User: How can a small protein grip a surface where greasy side chains lie among charged and polar ones? The target is an AAA domain-containing protein, and the binder has 89 residues.

Target: MTTERRSRSSVKIRSLRSTLAEVLQQVQAGERVVIEKYDAPVAAIIPMKDYLALSRLDAQLKYRKTKETHMAHRIVVTNISGGEGKTTVTRELAFALVELGYRVALMDTDPQASLTKNLGFHDAERLADRASLPGFNQEHTVLGVFTAENGEAQLGTPLQAMGVDIWVSNDHLYQADNLIAGDLSRLGNLREALDKVADQYDFILIDTKPGVTPLLNAAVAAADHLLVPVSGDKGTENLDKIVRLIKSARGYSPSIAPLMFVPNRVRSHTNVSKDLLNTIDEYKDFAPTSGTIRDSVIMMEAPNHRKPVVQYRPSSDVAQDIRTVTQDLLRTLGVTSNPLEEVAQ

Starting binder: MDDEDTVLGFPIEELRKYLTDEQIERLREKAKEYGLIVDEDDDDEEVIKYIFISGGQVILLALVREGEISSESANALNSQVYQKYNSLN

Here is the predicted structure of the unmutated complex.
């Protein structure tokens, strides 16, 4: 019997006192134990992590009831060069926002599918088998958005990863570039589709492919804000390209705004890190700079344990770095309270 | 008219396959307005690719919306821009 199996166990209420120690051991191991009375379920004993997750959900529902309007913040995470940690920053910010009680969706727009794989879809053969099924790419990826005619673009059903919705990716998404290149009206399809789901989330974070493509332009056109991870001296070589990207994007999204630079993989006390921060500061009129995310092996280890860093090592310095950047993001957006604060006693 | 000039990285004679000379001038004006000009120091293939793929889509769509060029011409030209800069580095 595996300790990771998520099964419903039950115990008769008349037997509960005599088996309580065993039941608590089961619950501490992650089981949810149903208490039955006369063969009918009446209560359950659940792990504290599940209780806390339910409390966050309840706070989230109460938060929505107290707001007059609710539209998701759409944030595209990009840097034109590779290796800046875009996918890692996207993932960790999403789960830090979930920790605060927000509803978050993820969107993978990179045909290499780094975000998809990073969230536990490592079994490329299983995902590839599903991708060959009729309708998979139309239903679960953004590709179906770009095959639609003008006015008909909509997103299908996302998959679920660790408590967040995600529109996944695979190598079929390369077709989106060709579809957009052949018909410029498709450039706006992702925005149209996101408009139809924007009231279901507080944040939609869009991960992107390195380099400049029609699909990147469509993602930027669909977003409200641009978030730019930057690492090492090589990451700063493309900041002028990011400025040009936003200027060109104003033709599709007049309100698109740079949100902030996120210094990532920072090693304090090095000349490389000092040069990185000085170079980003030269662009301060373009966007503010968040707190730094330090270079840490914990960032590499967390995906192997199928947990975000804030859950994998919640007390670590890098988890606190991620939380600080998340607070900087919220402050820059003008978000002054979160679901958990509003329902606190 | 200066045939040595380029717009979207194409010589004027290449653009004439899709656009009239008047439309080419509108395209040049829009590119200047949006700051989508390759600087003489821009010999980085990724910078050039960025300018022409991203900027080209924006200004072609803008001209279609303004009625200056047809959607058919814009789509044909945009496909050539993408093919040129994405397939050949």
């Amino acid at each position: 019997m595996t300790t990771e199996r998520r099964s419903r166990s039950s115990v008769k209420i008349r037997s509960l006192r005599s088996t309580l120690a065993e039941v608590l051991q089961q619950v501490q191991a992650g089981e949810r134990v149903v208490i039955e009375k006369y063969d009918a379920p009446v209560a359950a004993i659940i792990p504290m992590k599940d209780y806390l997750a339910l409390s966050r959900l309840d706070a989230q529902l109460k938060y929505r009831k107290t707001k007059e309007t609710h539209m998701a913040h759409r944030i595209v995470v990009t840097n034109i060069s590779g290796g800046e940690g875009k996918t890692t920053v996207t993932r960790e910010l999403a789960f830090a926002l979930v920790e605060l009680g927000y509803r978050v969706a993820l969107m993978d727009t990179d045909p290499q599918a780094s975000l998809t794989k990073n969230l536990g879809f490592h079994d490329a053969e299983r995902l590839a088998d599903r991708a060959s099924l009729p309708g998979f790419n139309q239903e679960h990826t953004v590709l179906g958005v770009f095959t639609a005619e003008n006015g008909e673009a909509q997103l299908g059903t996302p998959l679920q990863a660790m408590g967040v919705d995600i529109w996944v990716s695979n190598d079929h998404l390369y077709q989106a570039d060709n579809l957009i290149a052949g018909d410029l009206s498709r450039l706006g399809n992702l925005r149209e589709a996101l408009d139809k789901v924007a009231d279901q989330y507080d944040f939609i974070l869009i991960d992107t492919k390195p380099g400049v493509t029609p699909l990147l332009n469509a993602a930027v056109a669909a977003a409200d804000h641009l978030l730019v991870p930057v690492s090492g001296d090589k990451g700063t070589e493309n900041l002028d390209k990011i400025v040009r990207l936003i200027k060109s994007a104003r033709g599709y999204s007049p309100s698109i705004a740079p949100l902030m630079f996120v210094p990532n993989r920072v090693r304090s006390h090095t000349n490389v890190s000092k040069d990185l921060l000085n170079t980003i500061d030269e662009y301060k009129d373009f966007a503010p700079t968040s707190g730094t995310i330090r270079d840490s092996v914990i960032m590499m280890e967390a995906p192997n344990h199928r947990k975000p860093v804030v859950q994998y090592r919640p007390s670590s310095d890098v988890a606190q770095d991620i939380r600080t950047v998340t607070q900087d993001l919220l402050r820059t957006l003008g978000v002054t309270s979160n679901p958990l604060e509003e329902v606190a006693q | 008219m200066d045939d040595e000039d380029t717009v979207l990285g194409f010589p004027i004679e290449e653009l004439r396959k899709y656009l009239t000379d008047e439309q080419i001038e509108r395209l040049r004006e829009k590119a200047k307005e949006y700051g989508l000009i390759v600087d003489e120091d821009d010999d980085d293939e990724e910078v050039i690719k960025y300018i022409f793929i991203s900027g080209g889509q924006v200004i072609l769509l803008a001209l279609v919306r303004e009625g200056e060029i047809s959607s058919e011409s814009a789509n044909a030209l945009n496909s050539q821009v993408y093919q040129k800069y994405n397939s050949l580095n």

Model: It has to cover the greasy parts while giving nearby polar groups partners or room for water. Here the binder's third helix lies across target Leu184, Val212 and Tyr252, and its fourth runs past target Ala181. All structures and outcomes here are computed by a model, not measured.

User: Each round alters the incumbent, the best binder so far. What about tyrosine in place of Asp39 and valine in place of Leu61?

Model: The variant is less likely to bind, by the model, and has no reliable pose. Asp39, in a loop, had no steady contact, and Leu61, on the third helix, only grazed target Leu184 and Leu187, so the contacts explain little.

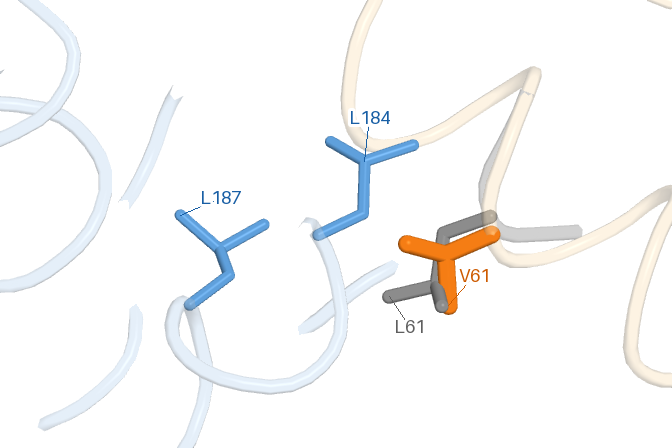
Valine in place of Leu61 near target Leu184 and Leu187, overlaid on the earlier pose, with the old side chain gray, the new orange and the target blue. Dashes in these pictures mark polar contacts in a single prediction; the discussion ignores those that don't recur across predictions.

User: Methionine in place of Ile51 and arginine in place of Ile53?

Model: The model rates binding less likely and cannot place the binder confidently. Ile51 hardly reached target Arg244, but Ile53 rested on target Val212 and Thr213, where a charge may be unwelcome.

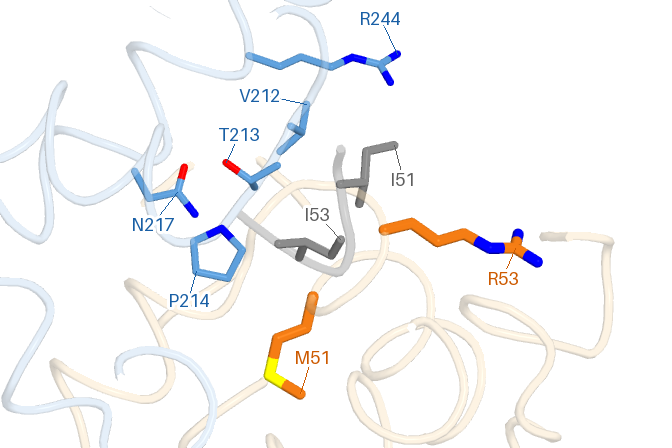
Arginine at 53 and methionine at 51, overlaid on the earlier pose near target Val212, Thr213 and Arg244.

User: Asparagine in place of Asp39 and arginine in place of Tyr82?

Model: Predicted binding becomes less likely, with no dependable pose. Tyr82, on the fourth helix, covered target Asp177, Ala181 and Pro214. Flexible arginine may replace that flat ring poorly, though the loop change could also matter.

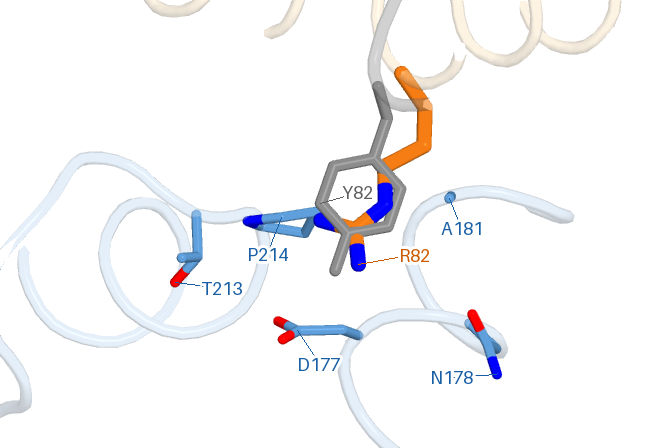
Arginine in place of Tyr82 near target Asp177, Ala181 and Pro214.

User: Lysine in place of Leu60 and glutamate in place of Arg65?

Model: This pair is less likely to bind, by the model, and its placement is uncertain. Arg65 had no steady partner, while Leu60 lay against target Leu184, a greasy contact that charged lysine probably suits less well.

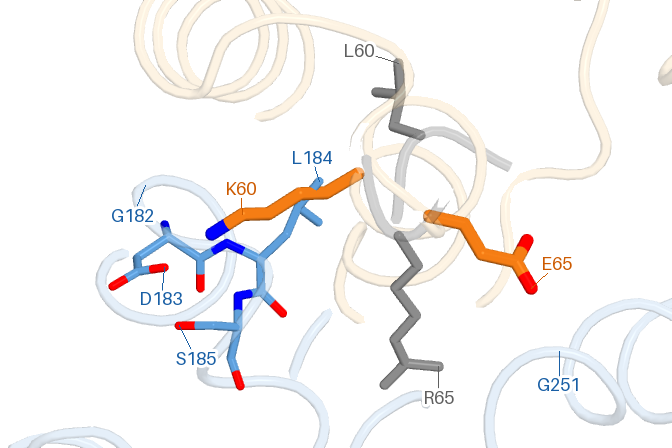
Lysine at 60 and glutamate at 65, overlaid on the earlier pose near target Leu184 and Gly251.

User: Alanine in place of Asn75 and leucine in place of Tyr82?

Model: Binding is less likely in the model, which finds no convincing pose. Asn75 touched target Gly182 and Asp183 and hydrogen-bonded to the backbone of target Leu184. Alanine's side chain cannot make that bond, and leucine lacks tyrosine's broad face; either loss could matter.

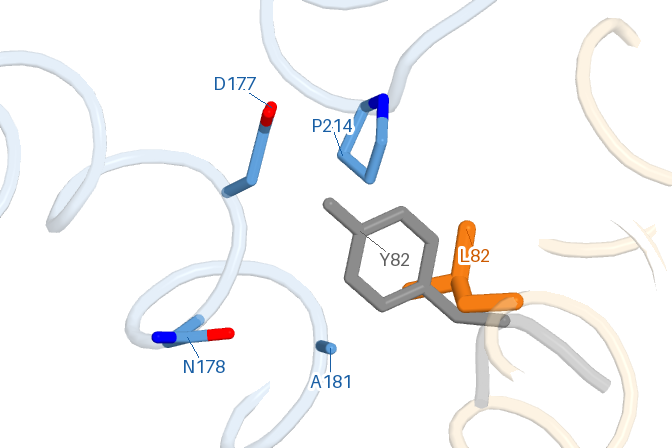
Leucine in place of Tyr82 near target Asp177, Ala181 and Pro214.

User: Serine in place of Gly55 and lysine in place of Gln57?

Model: The model judges this less likely to bind and leaves the pose unresolved. Gly55 only brushed target Ser248. Gln57 lay against target Leu184 and Pro214 and hydrogen-bonded to target Asn217, a niche that may suit a neutral amide better than a charge.

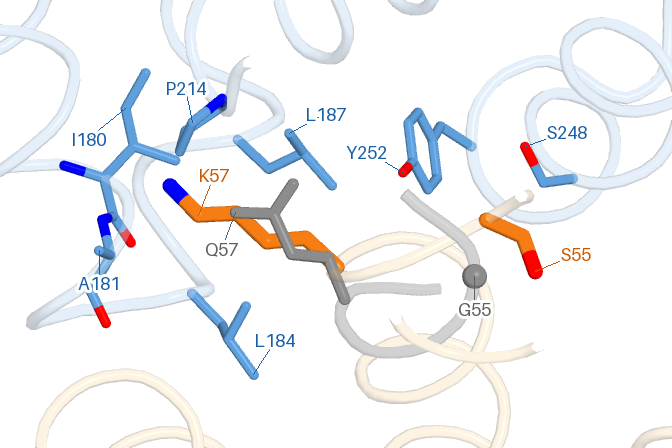
Lysine at 57 and serine at 55, overlaid on the earlier pose near target Leu184, Pro214 and Ser248.

User: Threonine in place of Ser54 and phenylalanine in place of Val58?

Model: This design is more likely to bind, by the model, and becomes the incumbent. Val58 touched target Ser248 and Tyr252; phenylalanine keeps both and reaches Asn217, Ala221 and Ala249, apparently filling a hollow in the target. Threonine adds contact with target Val212, and the backbone hydrogen bond at 54 shifts from target Tyr252 to Ser248. Both changes may contribute.

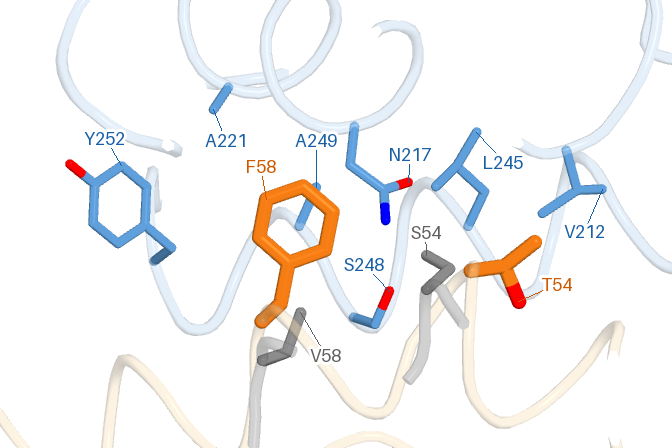
Phenylalanine at 58 and threonine at 54 among target Val212, Ala221, Ser248, Ala249 and Tyr252.

User: Methionine in place of Ala62 and serine in place of Asn78?

Model: The model makes binding far more likely, and both changes are carried forward. Ala62 had no steady contact, whereas methionine stretches from the third helix to target Gly251 and Tyr252, plausibly burying more nonpolar surface. Serine preserves asparagine's hydrogen bond to the backbone of target Ala181 and its contact with target Leu184. Elsewhere, binder Tyr34 gains target Lys247 and binder Thr54 loses its backbone bond. Neither change can take sole credit.

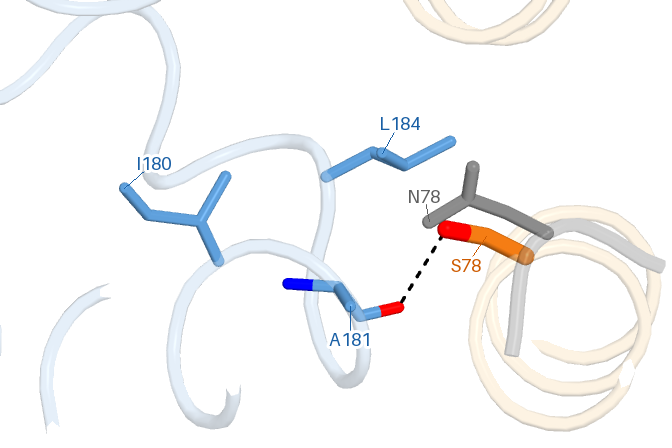
Serine in place of Asn78 beside target Ile180, Ala181 and Leu184.

User: Leucine in place of Ile51 and phenylalanine in place of Tyr82?

Model: Binding is about as likely as before, by the model, so the incumbent stays. Leucine settles against target Arg244, which isoleucine only skimmed. Phenylalanine covers target Asp177, Asn178, Ala181 and Pro214 just as tyrosine does in the incumbent, suggesting that the ring matters more than the hydroxyl.

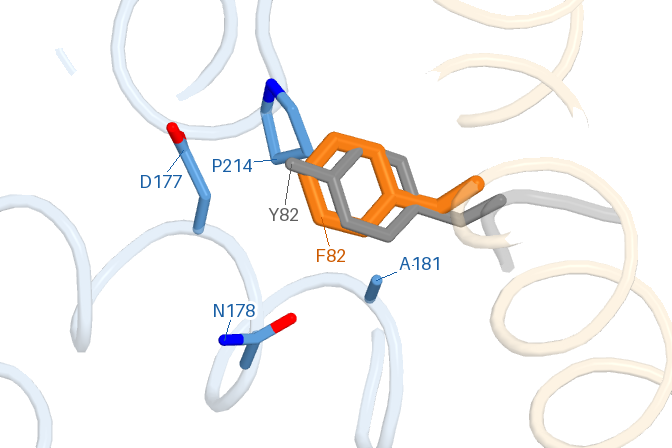
Phenylalanine in place of Tyr82 against target Asp177, Asn178, Ala181 and Pro214.

User: Methionine in place of Ile53 and asparagine in place of Phe58?

Model: The result is less likely to bind, by the model. Methionine keeps target Val212 and Pro214 but loses Thr213. Asparagine hydrogen-bonds to target Ser248 and still touches Tyr252, but gives up the ring's contacts with target Leu187, Asn217, Ala221 and Ala249. The polar bond seems poor compensation for vacating that hollow.

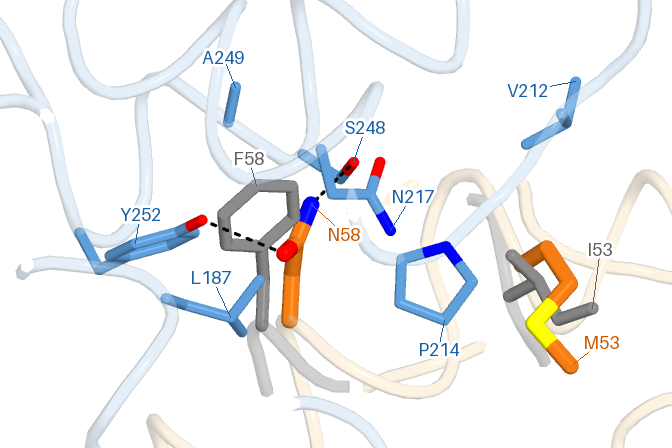
Asparagine at 58 and methionine at 53 near target Val212, Pro214, Ser248 and Tyr252.

User: Glutamine in place of Gly55 and valine in place of Phe58?

Model: By the model, binding is far less likely. Glutamine leans on target Ser248, which glycine scarcely met, while valine reaches only target Gly251 and Tyr252. Binder Tyr34 also loses target Lys247. An underfilled hollow is a plausible cause, though glutamine may add its own cost.

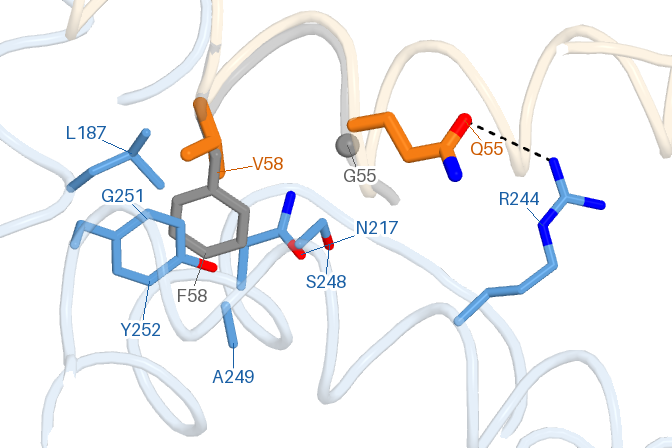
Valine at 58 and glutamine at 55 near target Ser248, Gly251 and Tyr252.

User: Glutamate in place of Ala74 and histidine in place of Ser78?

Model: The model finds this far less likely to bind, with no trustworthy pose. Ala74 sat at the edge of target Leu184, and Ser78 bonded to the backbone of target Ala181. Histidine may crowd a spot that accommodates serine or asparagine, or glutamate may bring charge too near the leucine.

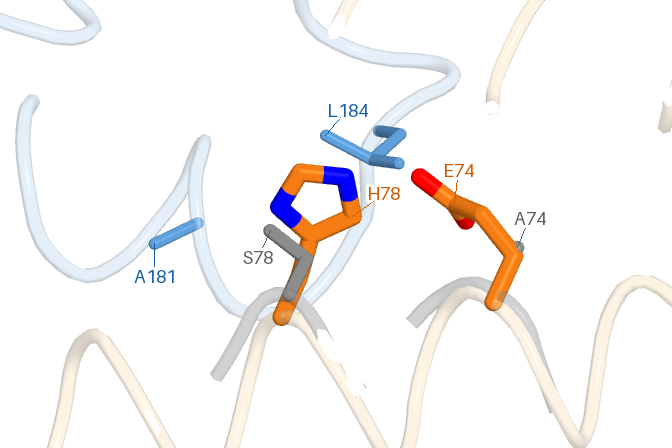
Histidine at 78 and glutamate at 74, overlaid on the earlier pose near target Ala181 and Leu184.

User: Phenylalanine in place of Leu19 and histidine in place of Tyr34?

Model: The pair is more likely to bind, by the model, and joins the incumbent. Loop position 19 has no steady target contact before or after. Tyr34, on the second helix, lay against target Lys247 and Gly251, which histidine merely brushes. Binder Thr54 gains target Leu245 and binder Tyr50 loses a hydrogen bond to the backbone of target Lys241, but the contacts offer no clear explanation.

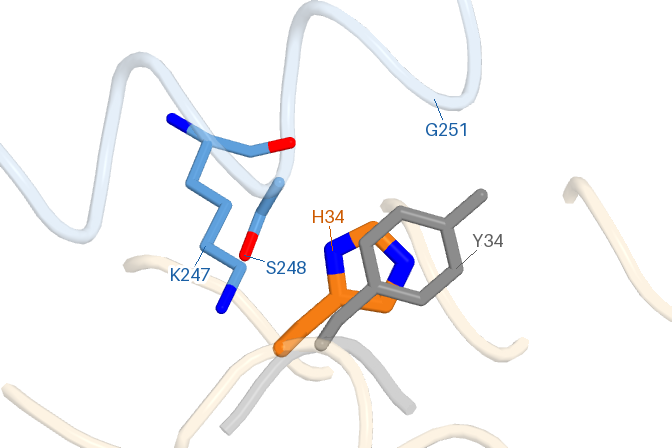
Histidine in place of Tyr34 near target Lys247, Ser248 and Gly251.

User: Leucine in place of Gln57 and histidine in place of Tyr82?

Model: Modelled binding is far less likely. Leucine keeps target Leu184 and Pro214 but cannot make glutamine's hydrogen bond to target Asn217. The smaller, more polar histidine ring gains a hydrogen bond to target Asn178 but loses Pro214. Either loss could be responsible.

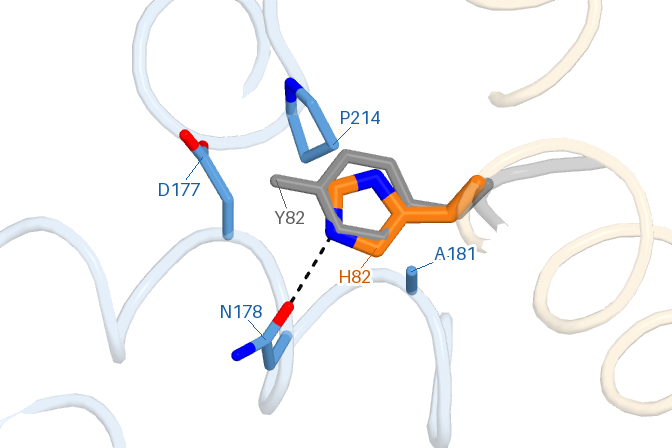
Histidine in place of Tyr82 near target Asp177, Asn178, Ala181 and Pro214.

User: Methionine in place of Glu46 and lysine in place of Asn86?

Model: The variant is far less likely to bind, by the model. Methionine loses glutamate's light contact with target Lys241, while lysine hydrogen-bonds to target Asn178, which asparagine only grazed. Binder Tyr50 and Ile53 both leave target Val212, so the third helix may have shifted unfavorably.

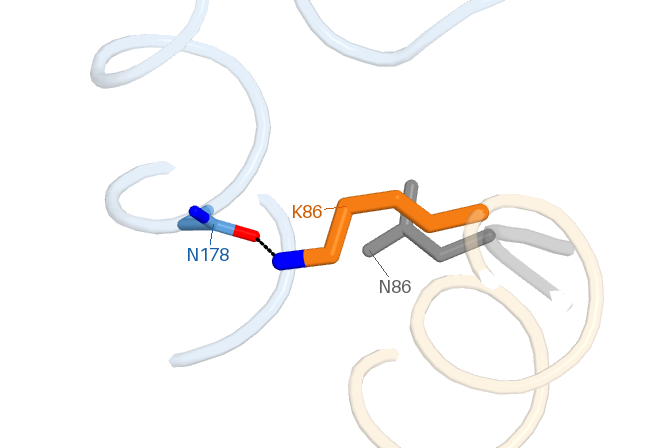
Lysine in place of Asn86 beside target Asn178.

User: Which design comes out best overall?

Model: The incumbent carrying Phe19, His34, Thr54, Phe58, Met62 and Ser78. By the model it is far more likely to bind than the starting design, and its interface is confidently predicted.

Final binder: MDDEDTVLGFPIEELRKYFTDEQIERLREKAKEHGLIVDEDDDDEEVIKYIFITGGQFILLMLVREGEISSESANALSSQVYQKYNSLN

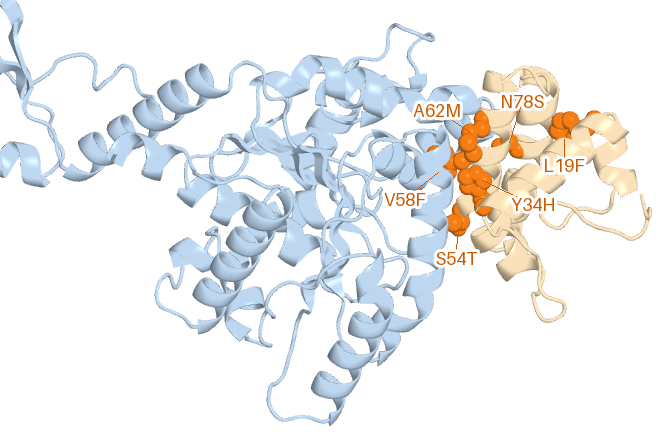
The whole final complex, with the target pale blue, the binder pale orange and the changed side chains as orange spheres.

User: So what does this target want from a binder?

Model: The predictions favor a largely nonpolar third helix: a large ring at 58 between target Leu187, Ala221 and Tyr252, methionine at 62 against Tyr252, leucines at 60 and 61 on Leu184, and Tyr50 and Ile53 on Val212. Among these, binder Gln57 supplies a neutral hydrogen bond to target Asn217.

On the fourth helix, they favor compact polar side chains at 75 and 78 that bond to the target's backbone, and tyrosine or phenylalanine at 82 covering target Ala181 and Pro214.

They disfavor shrinking 58, adding bulk at 78, putting charges at 53, 57 or 60, and trading nonpolar contact for a hydrogen bond. Because every change came paired with another, these preferences for individual positions remain inferences.